# A nanobody against a tetratricopeptide repeat protein

The target is a tetratricopeptide repeat protein from Spirochaetales, possibly just one domain of it. The site is a group of helices and their adjoining loops.

Target sequence: MGDDSTIPKNGFTKTTRAPALTPQQKTALIRKGNEFFNNGKYEEAKRIFLTVKYSDGLIRIGDYYAKKNNALEAIRMYWVAPEPKRVSEMAEKIAGVIRIWMNESKEIQKE

Starting nanobody: EVQLVESGGGVVQPGGSLRLSCVASRINFRLRIAAWYRQTPGNQRDWLATIFPDGITDYADSVKGRFTVSRDNAKNTVYLQMNSLRPEDTALYYCRDSNNDYWGQGTLVTVSS

In silico complex, binder last:
Amino acid sequence: MGDDSTIPKNGFTKTTRAPALTPQQKTALIRKGNEFFNNGKYEEAKRIFLTVKYSDGLIRIGDYYAKKNNALEAIRMYWVAPEPKRVSEMAEKIAGVIRIWMNESKEIQKE
Amino acid sequence: EVQLVESGGGVVQPGGSLRLSCVASRINFRLRIAAWYRQTPGNQRDWLATIFPDGITDYADSVKGRFTVSRDNAKNTVYLQMNSLRPEDTALYYCRDSNNDYWGQGTLVTVSS
């Protein structure tokens, strides 16, 4: 009989992890995600890319959101990719807008 | 540490061709999703092409039909064949291991008459 002396990580019977994707399953999902993306089905592509943690796909989704001026969703995609350079660029862009608002508020208060 | 080394860049006339190479060390490239990007001065790196371990490829619209990505597993190398080159293809070209966010140093392609 097989050796069953090891307890699986997080192996409590009430909570089970989903099985890990095989490399072949991951590759097939990534291809499907790219197909969705290329056909304009960005939300479907995003779900797949998040599931398999496909960094290039998440960056492409982030770039799509950035083009649509959706900075928060772009940052979320870049964060989980991860793509720290794009996160930093978006954060600086947002900080610049906040600094402008703060300076406008100060001008109003002084006048 | 993992190294990706691009080569094959140079100066070529419009309409010309170049083949870029990306040689990997300390990783087995045949099991990786590899990508090519390019960067012009003052701009972000733009995705161009991806090749999967099983040989399936995908391309950005701007290079579809002109560029071909391929792999030689015996040499641990990924290629980018660039045909019908245009002045707007002038850029620093980067190879990437998409699984682990490794980048090469880039190879310069200049397309001018």
């Amino acid at each position: 009989m097989g050796d069953d002396s090891t307890i699986p990580k997080n192996g409590f019977t009430k909570t089970t992890r989903a099985p890990a994707l095989t490399p072949q399953q991951k590759t097939a999902l990534i291809r499907k995600g790219n197909e969705f993306f290329n056909n304009g089905k960005y939300e479907e592509a995003k779900r797949i890319f998040l599931t398999v943690k496909y960094s290039d796909g998440l960056i492409r989704i982030g770039d799509y959101y950035a083009k649509k001026n959706n900075a928060l969703e772009a940052i979320r995609m870049y964060w989980v990719a991860p793509e720290p350079k794009r996160v930093s660029e978006m954060a600086e862009k947002i900080a610049g807008v906040i600094r402008i608002w703060m300076n406008e508020s100060k001008e109003i208060q002084k006048e | 540490e993992v190294q990706l080394v691009e080569s094959g860049g140079g100066v070529v006339q419009p309409g010309g061709s170049l083949r870029l190479s990306c040689v990997a060390s300390r990783i087995n490239f045949r099991l990786r999703i590899a990508a090519w990007y390019r960067q012009t001065p003052g701009n972000q790196r733009d995705w161009l092409a991806t090749i999967f371990p099983d040989g399936i490829t995908d391309y950005a619209d701007s290079v579809k039909g002109r560029f071909t990505v391929s792999r030689d597993n015996a040499k641990n190398t990924v290629y980018l064949q660039m045909n019908s080159l245009r002045p707007e293809d002038t850029a620093l070209y980067y190879c990437r291991d998409s699984n682990n966010d490794y980048w090469g140093q880039g190879t310069l392609v200049t397309v001018s008459s």

Residues are numbered sequentially along each chain, not by an antibody scheme, and all substitutions are in the nanobody. Every structure and every effect on binding here comes from computation, not experiment. The starting design has no reliably modelled position on the target.

## Across the CDR loops

What would you expect D54N with D101G to do to binding? Probably weaken it, the prediction says. The pair removes negative charges from CDR2 and CDR3, but neither design docks convincingly, so no contact explains the drop.

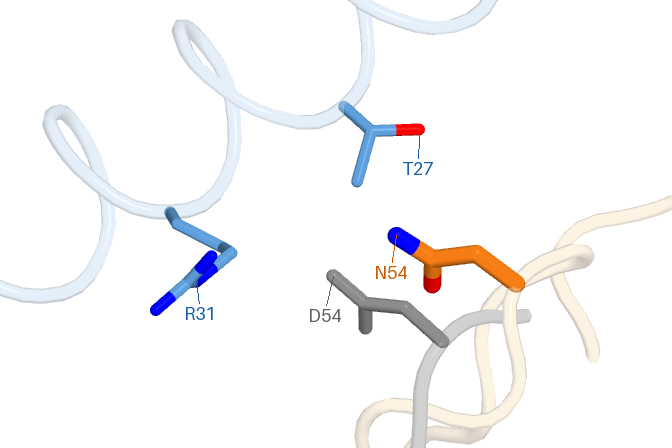
D54N near target Thr27 and Arg31, with the old side chain gray, the new one orange and target residues blue. In every panel, a dashed line is a polar contact in that particular model; the text follows the consensus of the predictions, so the two can differ.

What is the verdict on I33V with D58N? Detrimental, as computed. One substitution shortens a CDR1 side chain and the other neutralizes a CDR2 acid. The placement stays uncertain, and their effects cannot be separated.

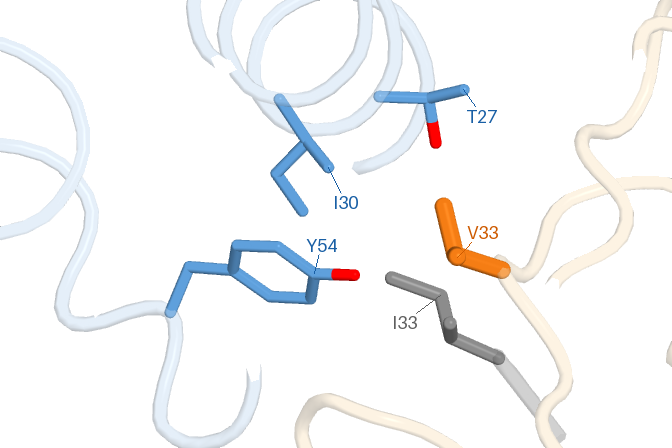
I33V near target Thr27, Ile30 and Tyr54.

Does the T50Y mutant bind less or more avidly than the best design so far? Less avidly, by prediction. An aromatic ring replaces a small CDR2 side chain, with no dependable contacts to interpret.

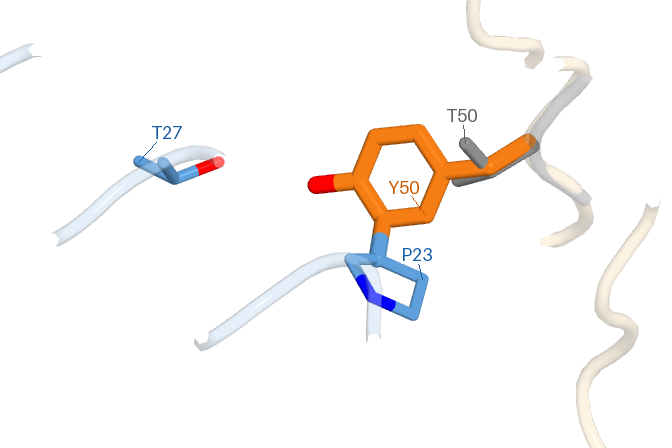
T50Y near target Pro23 and Thr27, with the old binder laid onto the new pose.

Can you tell whether D54F with S98L improves or worsens binding? It worsens predicted binding. Making these CDR2 and CDR3 positions hydrophobic still leaves the nanobody without a settled pose.

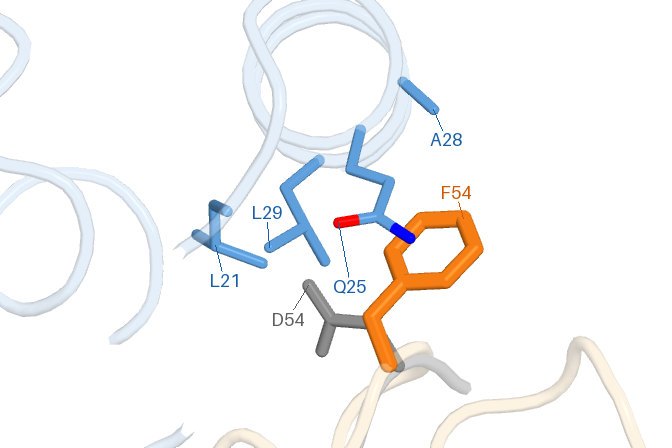
D54F near target Leu21, Gln25, Ala28 and Leu29, with the old binder superposed on the new pose.

Would D54G help or hurt the interaction? It is expected to hurt. Glycine removes the acid and frees the CDR2 backbone, but the structures are too uncertain to say which matters.

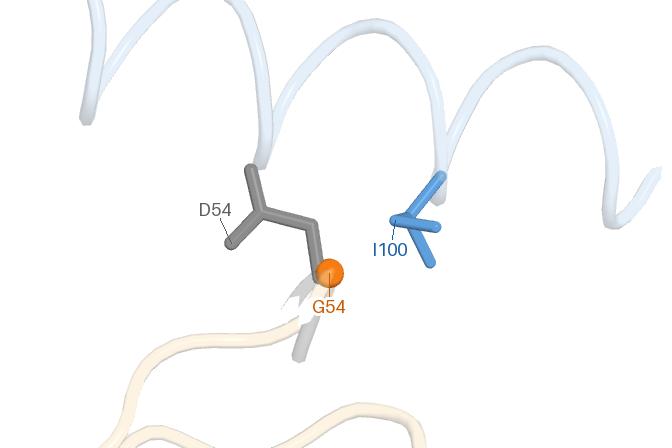
D54G near target Ile100, with the old binder laid onto the new pose.

## Position 101 in CDR3

What should D101L do to the strength of binding? Probably strengthen it greatly, according to the model, and this mutant becomes the best design so far. A credible pose appears, with Leu101 just brushing target Ser55, Ala81 and Pro82. A nonpolar side chain may suit the alanine and proline better than an acid does, though such light contact hardly explains so large a gain.

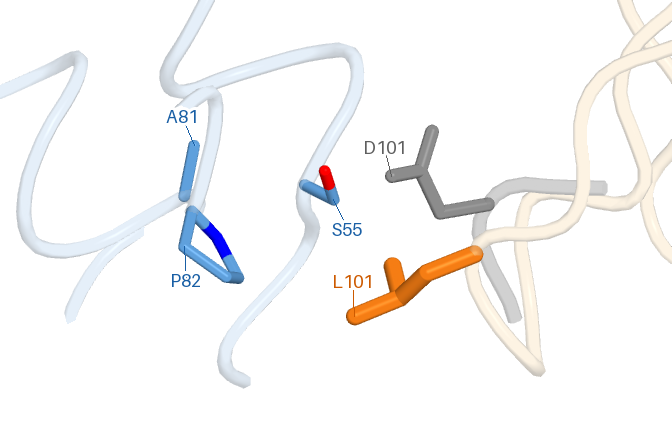
D101L beside target Ser55, Ala81 and Pro82.

And the verdict on L101G? Strongly detrimental in the prediction. The light contacts go, and so does the defined pose. Simply lacking the acid is apparently not enough here: leucine may contribute some packing or restrain CDR3.

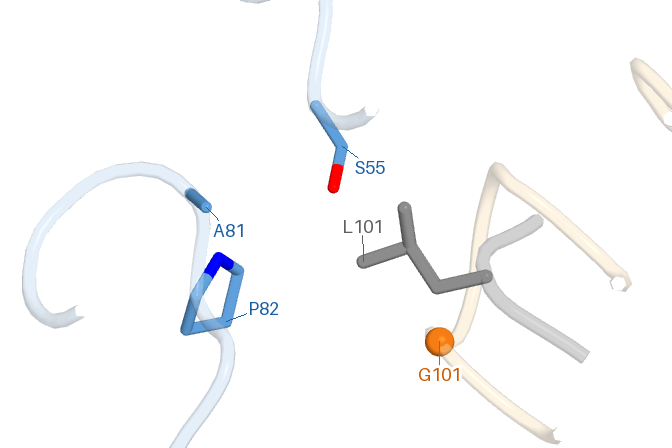
L101G beside target Ser55, Ala81 and Pro82.

Does the mutant with I56E and L101G bind less or more avidly? Far less avidly, as modelled. Binder Ile56 in CDR2 packs against target Arg31 beforehand, and afterwards there is no reliable pose. L101G alone gives a large loss too, so this says little about Glu56.

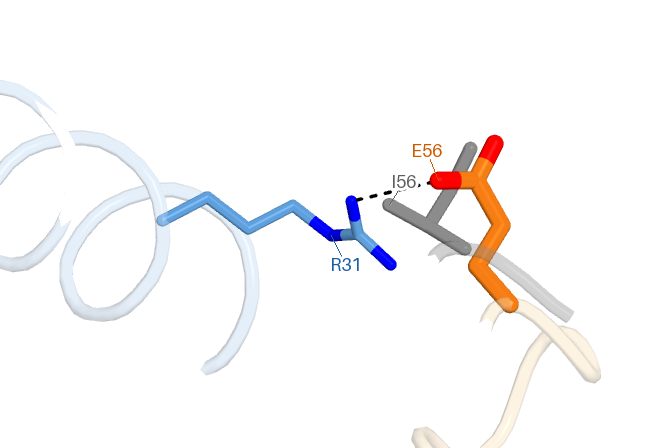
I56E beside target Arg31.

## CDR2, with position 100 of CDR3

Does I56E with N100H improve or worsen binding? It greatly worsens computed binding, and the docking becomes uncertain. Binder Ile56 gives up its packing on target Arg31, while binder Asn100 has no consistent contact to lose. This mutant cannot apportion the loss.

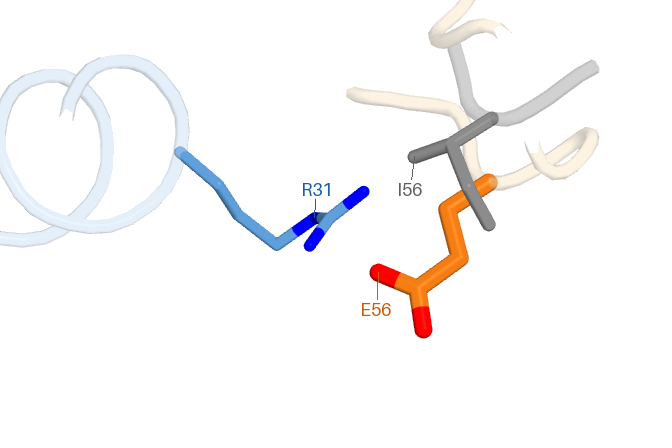
I56E next to target Arg31.

Would D54N help or hurt on the Leu101 background? It is predicted to hurt badly. Binder Asp54 forms a salt bridge with target Arg31, and the mutant has no dependable pose. Asparagine is about the same size but neutral, which suggests that this arrangement relies on the charge.

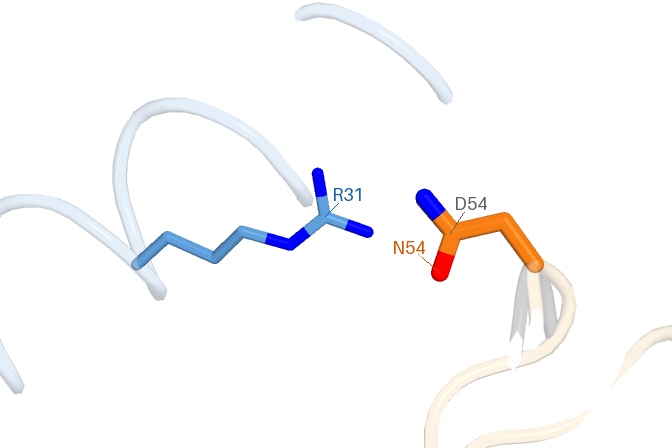
D54N beside target Arg31, with the mutant laid onto the earlier pose.

What would you expect from D54N together with N100H? Probably much weaker binding, by the calculation. The salt bridge to target Arg31 is again removed, and histidine at the previously unengaged position 100 does not rescue the pose.

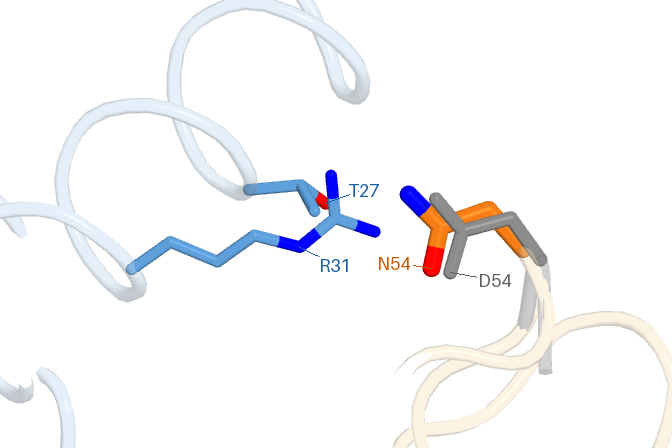
D54N near target Thr27 and Arg31, with the mutant superposed on the earlier pose.

What is the verdict on T50S with D58Y? Highly detrimental to modelled binding, with no trustworthy pose left. Beforehand, binder Thr50 grazes target Tyr54, and binder Asp58 hydrogen-bonds to target Asn38. A bulky ring may disrupt that polar contact, but the methyl group lost at position 50 could also matter.

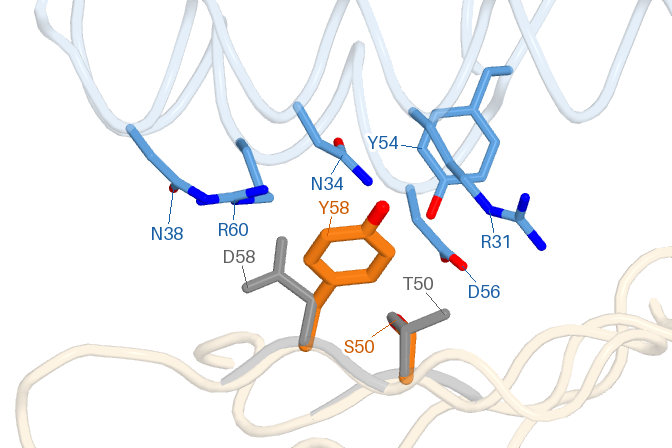
D58Y and T50S near target Asn34, Asn38, Tyr54, Asp56 and Arg60, with the mutant laid onto the earlier pose.

Does I56E alone bind less or more avidly than the best design so far? Less avidly, the model says, though the drop is smaller than with either added substitution. Glu56 still packs against target Arg31 but makes no salt bridge with it. Isoleucine probably offers a better surface for the arginine's hydrocarbon stretch.

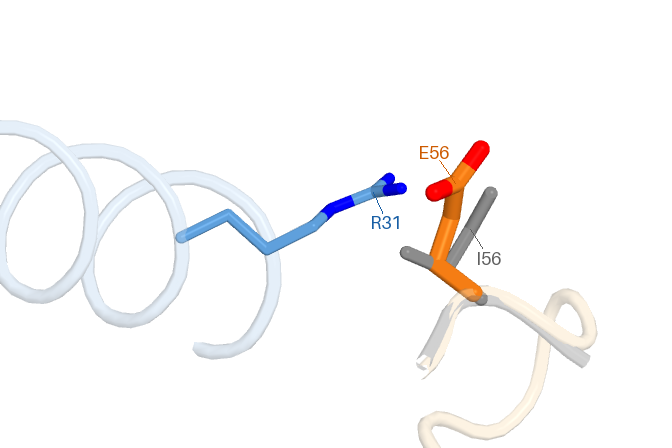
I56E alongside target Arg31.

## Around target Tyr54, Ser55 and Asp56

Can you tell whether I33E with L101G improves or worsens binding? It greatly improves predicted binding, and both substitutions are carried forward. In CDR1, Ile33 only packs against target Tyr54. Glu33 keeps that contact, adds packing on target Ser55 and hydrogen-bonds to the backbone of target Ser55 and Asp56, despite the latter's like charge. Gly101 lightly touches target Pro82, Glu83 and Pro84.

The pose shifts too. Binder Trp47 now packs on target Asp56, while binder Thr50 hydrogen-bonds to it and packs on target Tyr54. Two salt bridges disappear, binder Arg45 to target Glu83 and binder Asp54 to target Arg31, as does a like-charge approach between binder Asp46 and target Asp63.

Since L101G alone is strongly unfavorable, Glu33 makes the difference between these two glycine mutants, plausibly by anchoring to the target's backbone. I33E is not tested with Leu101, so whether glycine helps is unknown.

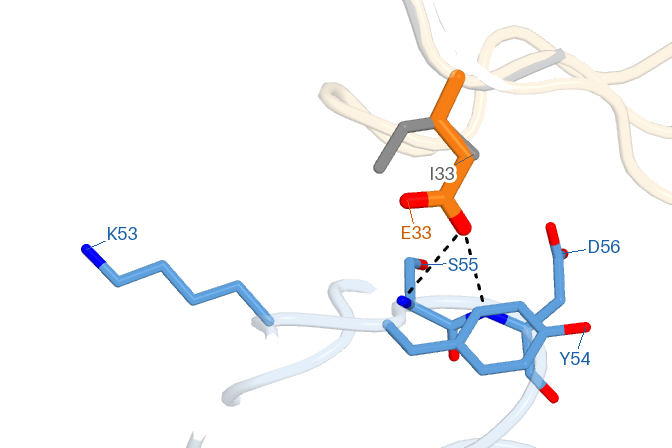
I33E beside target Lys53, Tyr54, Ser55 and Asp56, with the old binder laid onto the new pose.

Would F52W help or hurt? It hurts substantially in the prediction. Phe52 in CDR2 packs against target Lys26, Ile30 and Tyr54, whereas the tryptophan mutant has no clear placement. The larger ring probably does not fit this patch.

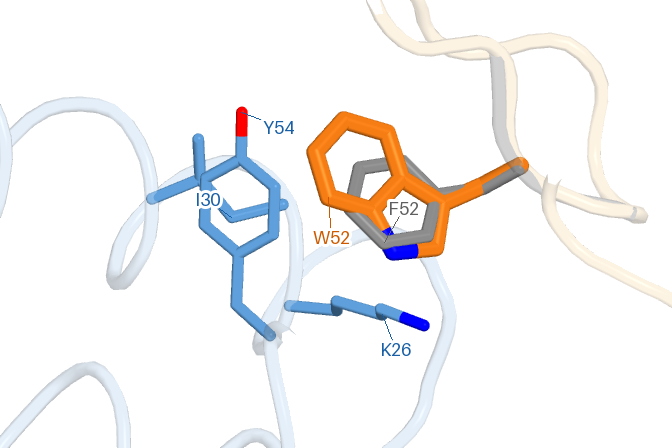
F52W beside target Lys26, Ile30 and Tyr54, with the mutant laid onto the earlier pose.

What would you expect S98H to do to binding? Probably weaken it sharply, as computed. Ser98 in CDR3 hydrogen-bonds to target Asp56 and, through its backbone, to target Ser55. With histidine the pose becomes unreliable, perhaps because the ring is too large to take the hydroxyl's place.

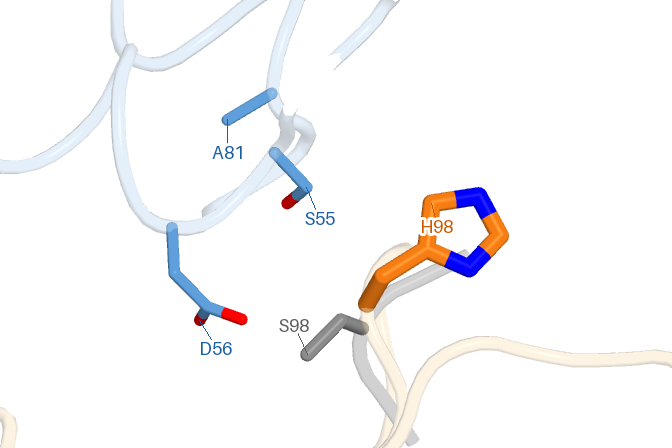
S98H beside target Ser55, Asp56 and Ala81, with the mutant superposed on the earlier pose.

## The whole interface

The best design overall differs from the start by I33E and D101G. It is predicted to bind far better, with moderate confidence in the modelled interface.

Final nanobody: EVQLVESGGGVVQPGGSLRLSCVASRINFRLREAAWYRQTPGNQRDWLATIFPDGITDYADSVKGRFTVSRDNAKNTVYLQMNSLRPEDTALYYCRDSNNGYWGQGTLVTVSS

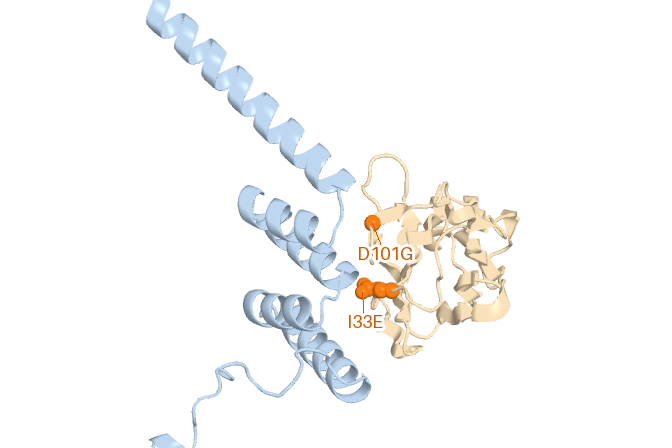
The final complex, with the target pale blue, the binder pale orange and the changed side chains as orange spheres.

The predictions favor a polar network around target Ser55 and Asp56. Binder Glu33 bonds to their backbone, Arg96 forms a salt bridge with target Asp56, and binder Tyr37, Thr50 and Ser98 hydrogen-bond to that same acid, with Trp47 packed against it.

Next to this network, the models favor nonpolar packing: binder Phe52 on target Lys26, Ile30 and Tyr54, and binder Ile56 on target Lys26 and Thr27. Binder Asp58 pairs with target Arg60 and hydrogen-bonds to target Asn34 and Tyr54. In the framework, Gln44 bonds to target Arg86 and Trp103 to target Glu83, though no framework position is tested.

The predictions argue against larger side chains at binder positions 52 and 98, and against glycine at 101 without Glu33. The preferences for an acid at 54 and isoleucine over glutamate at 56 come from before the pose shifts, and may not carry over.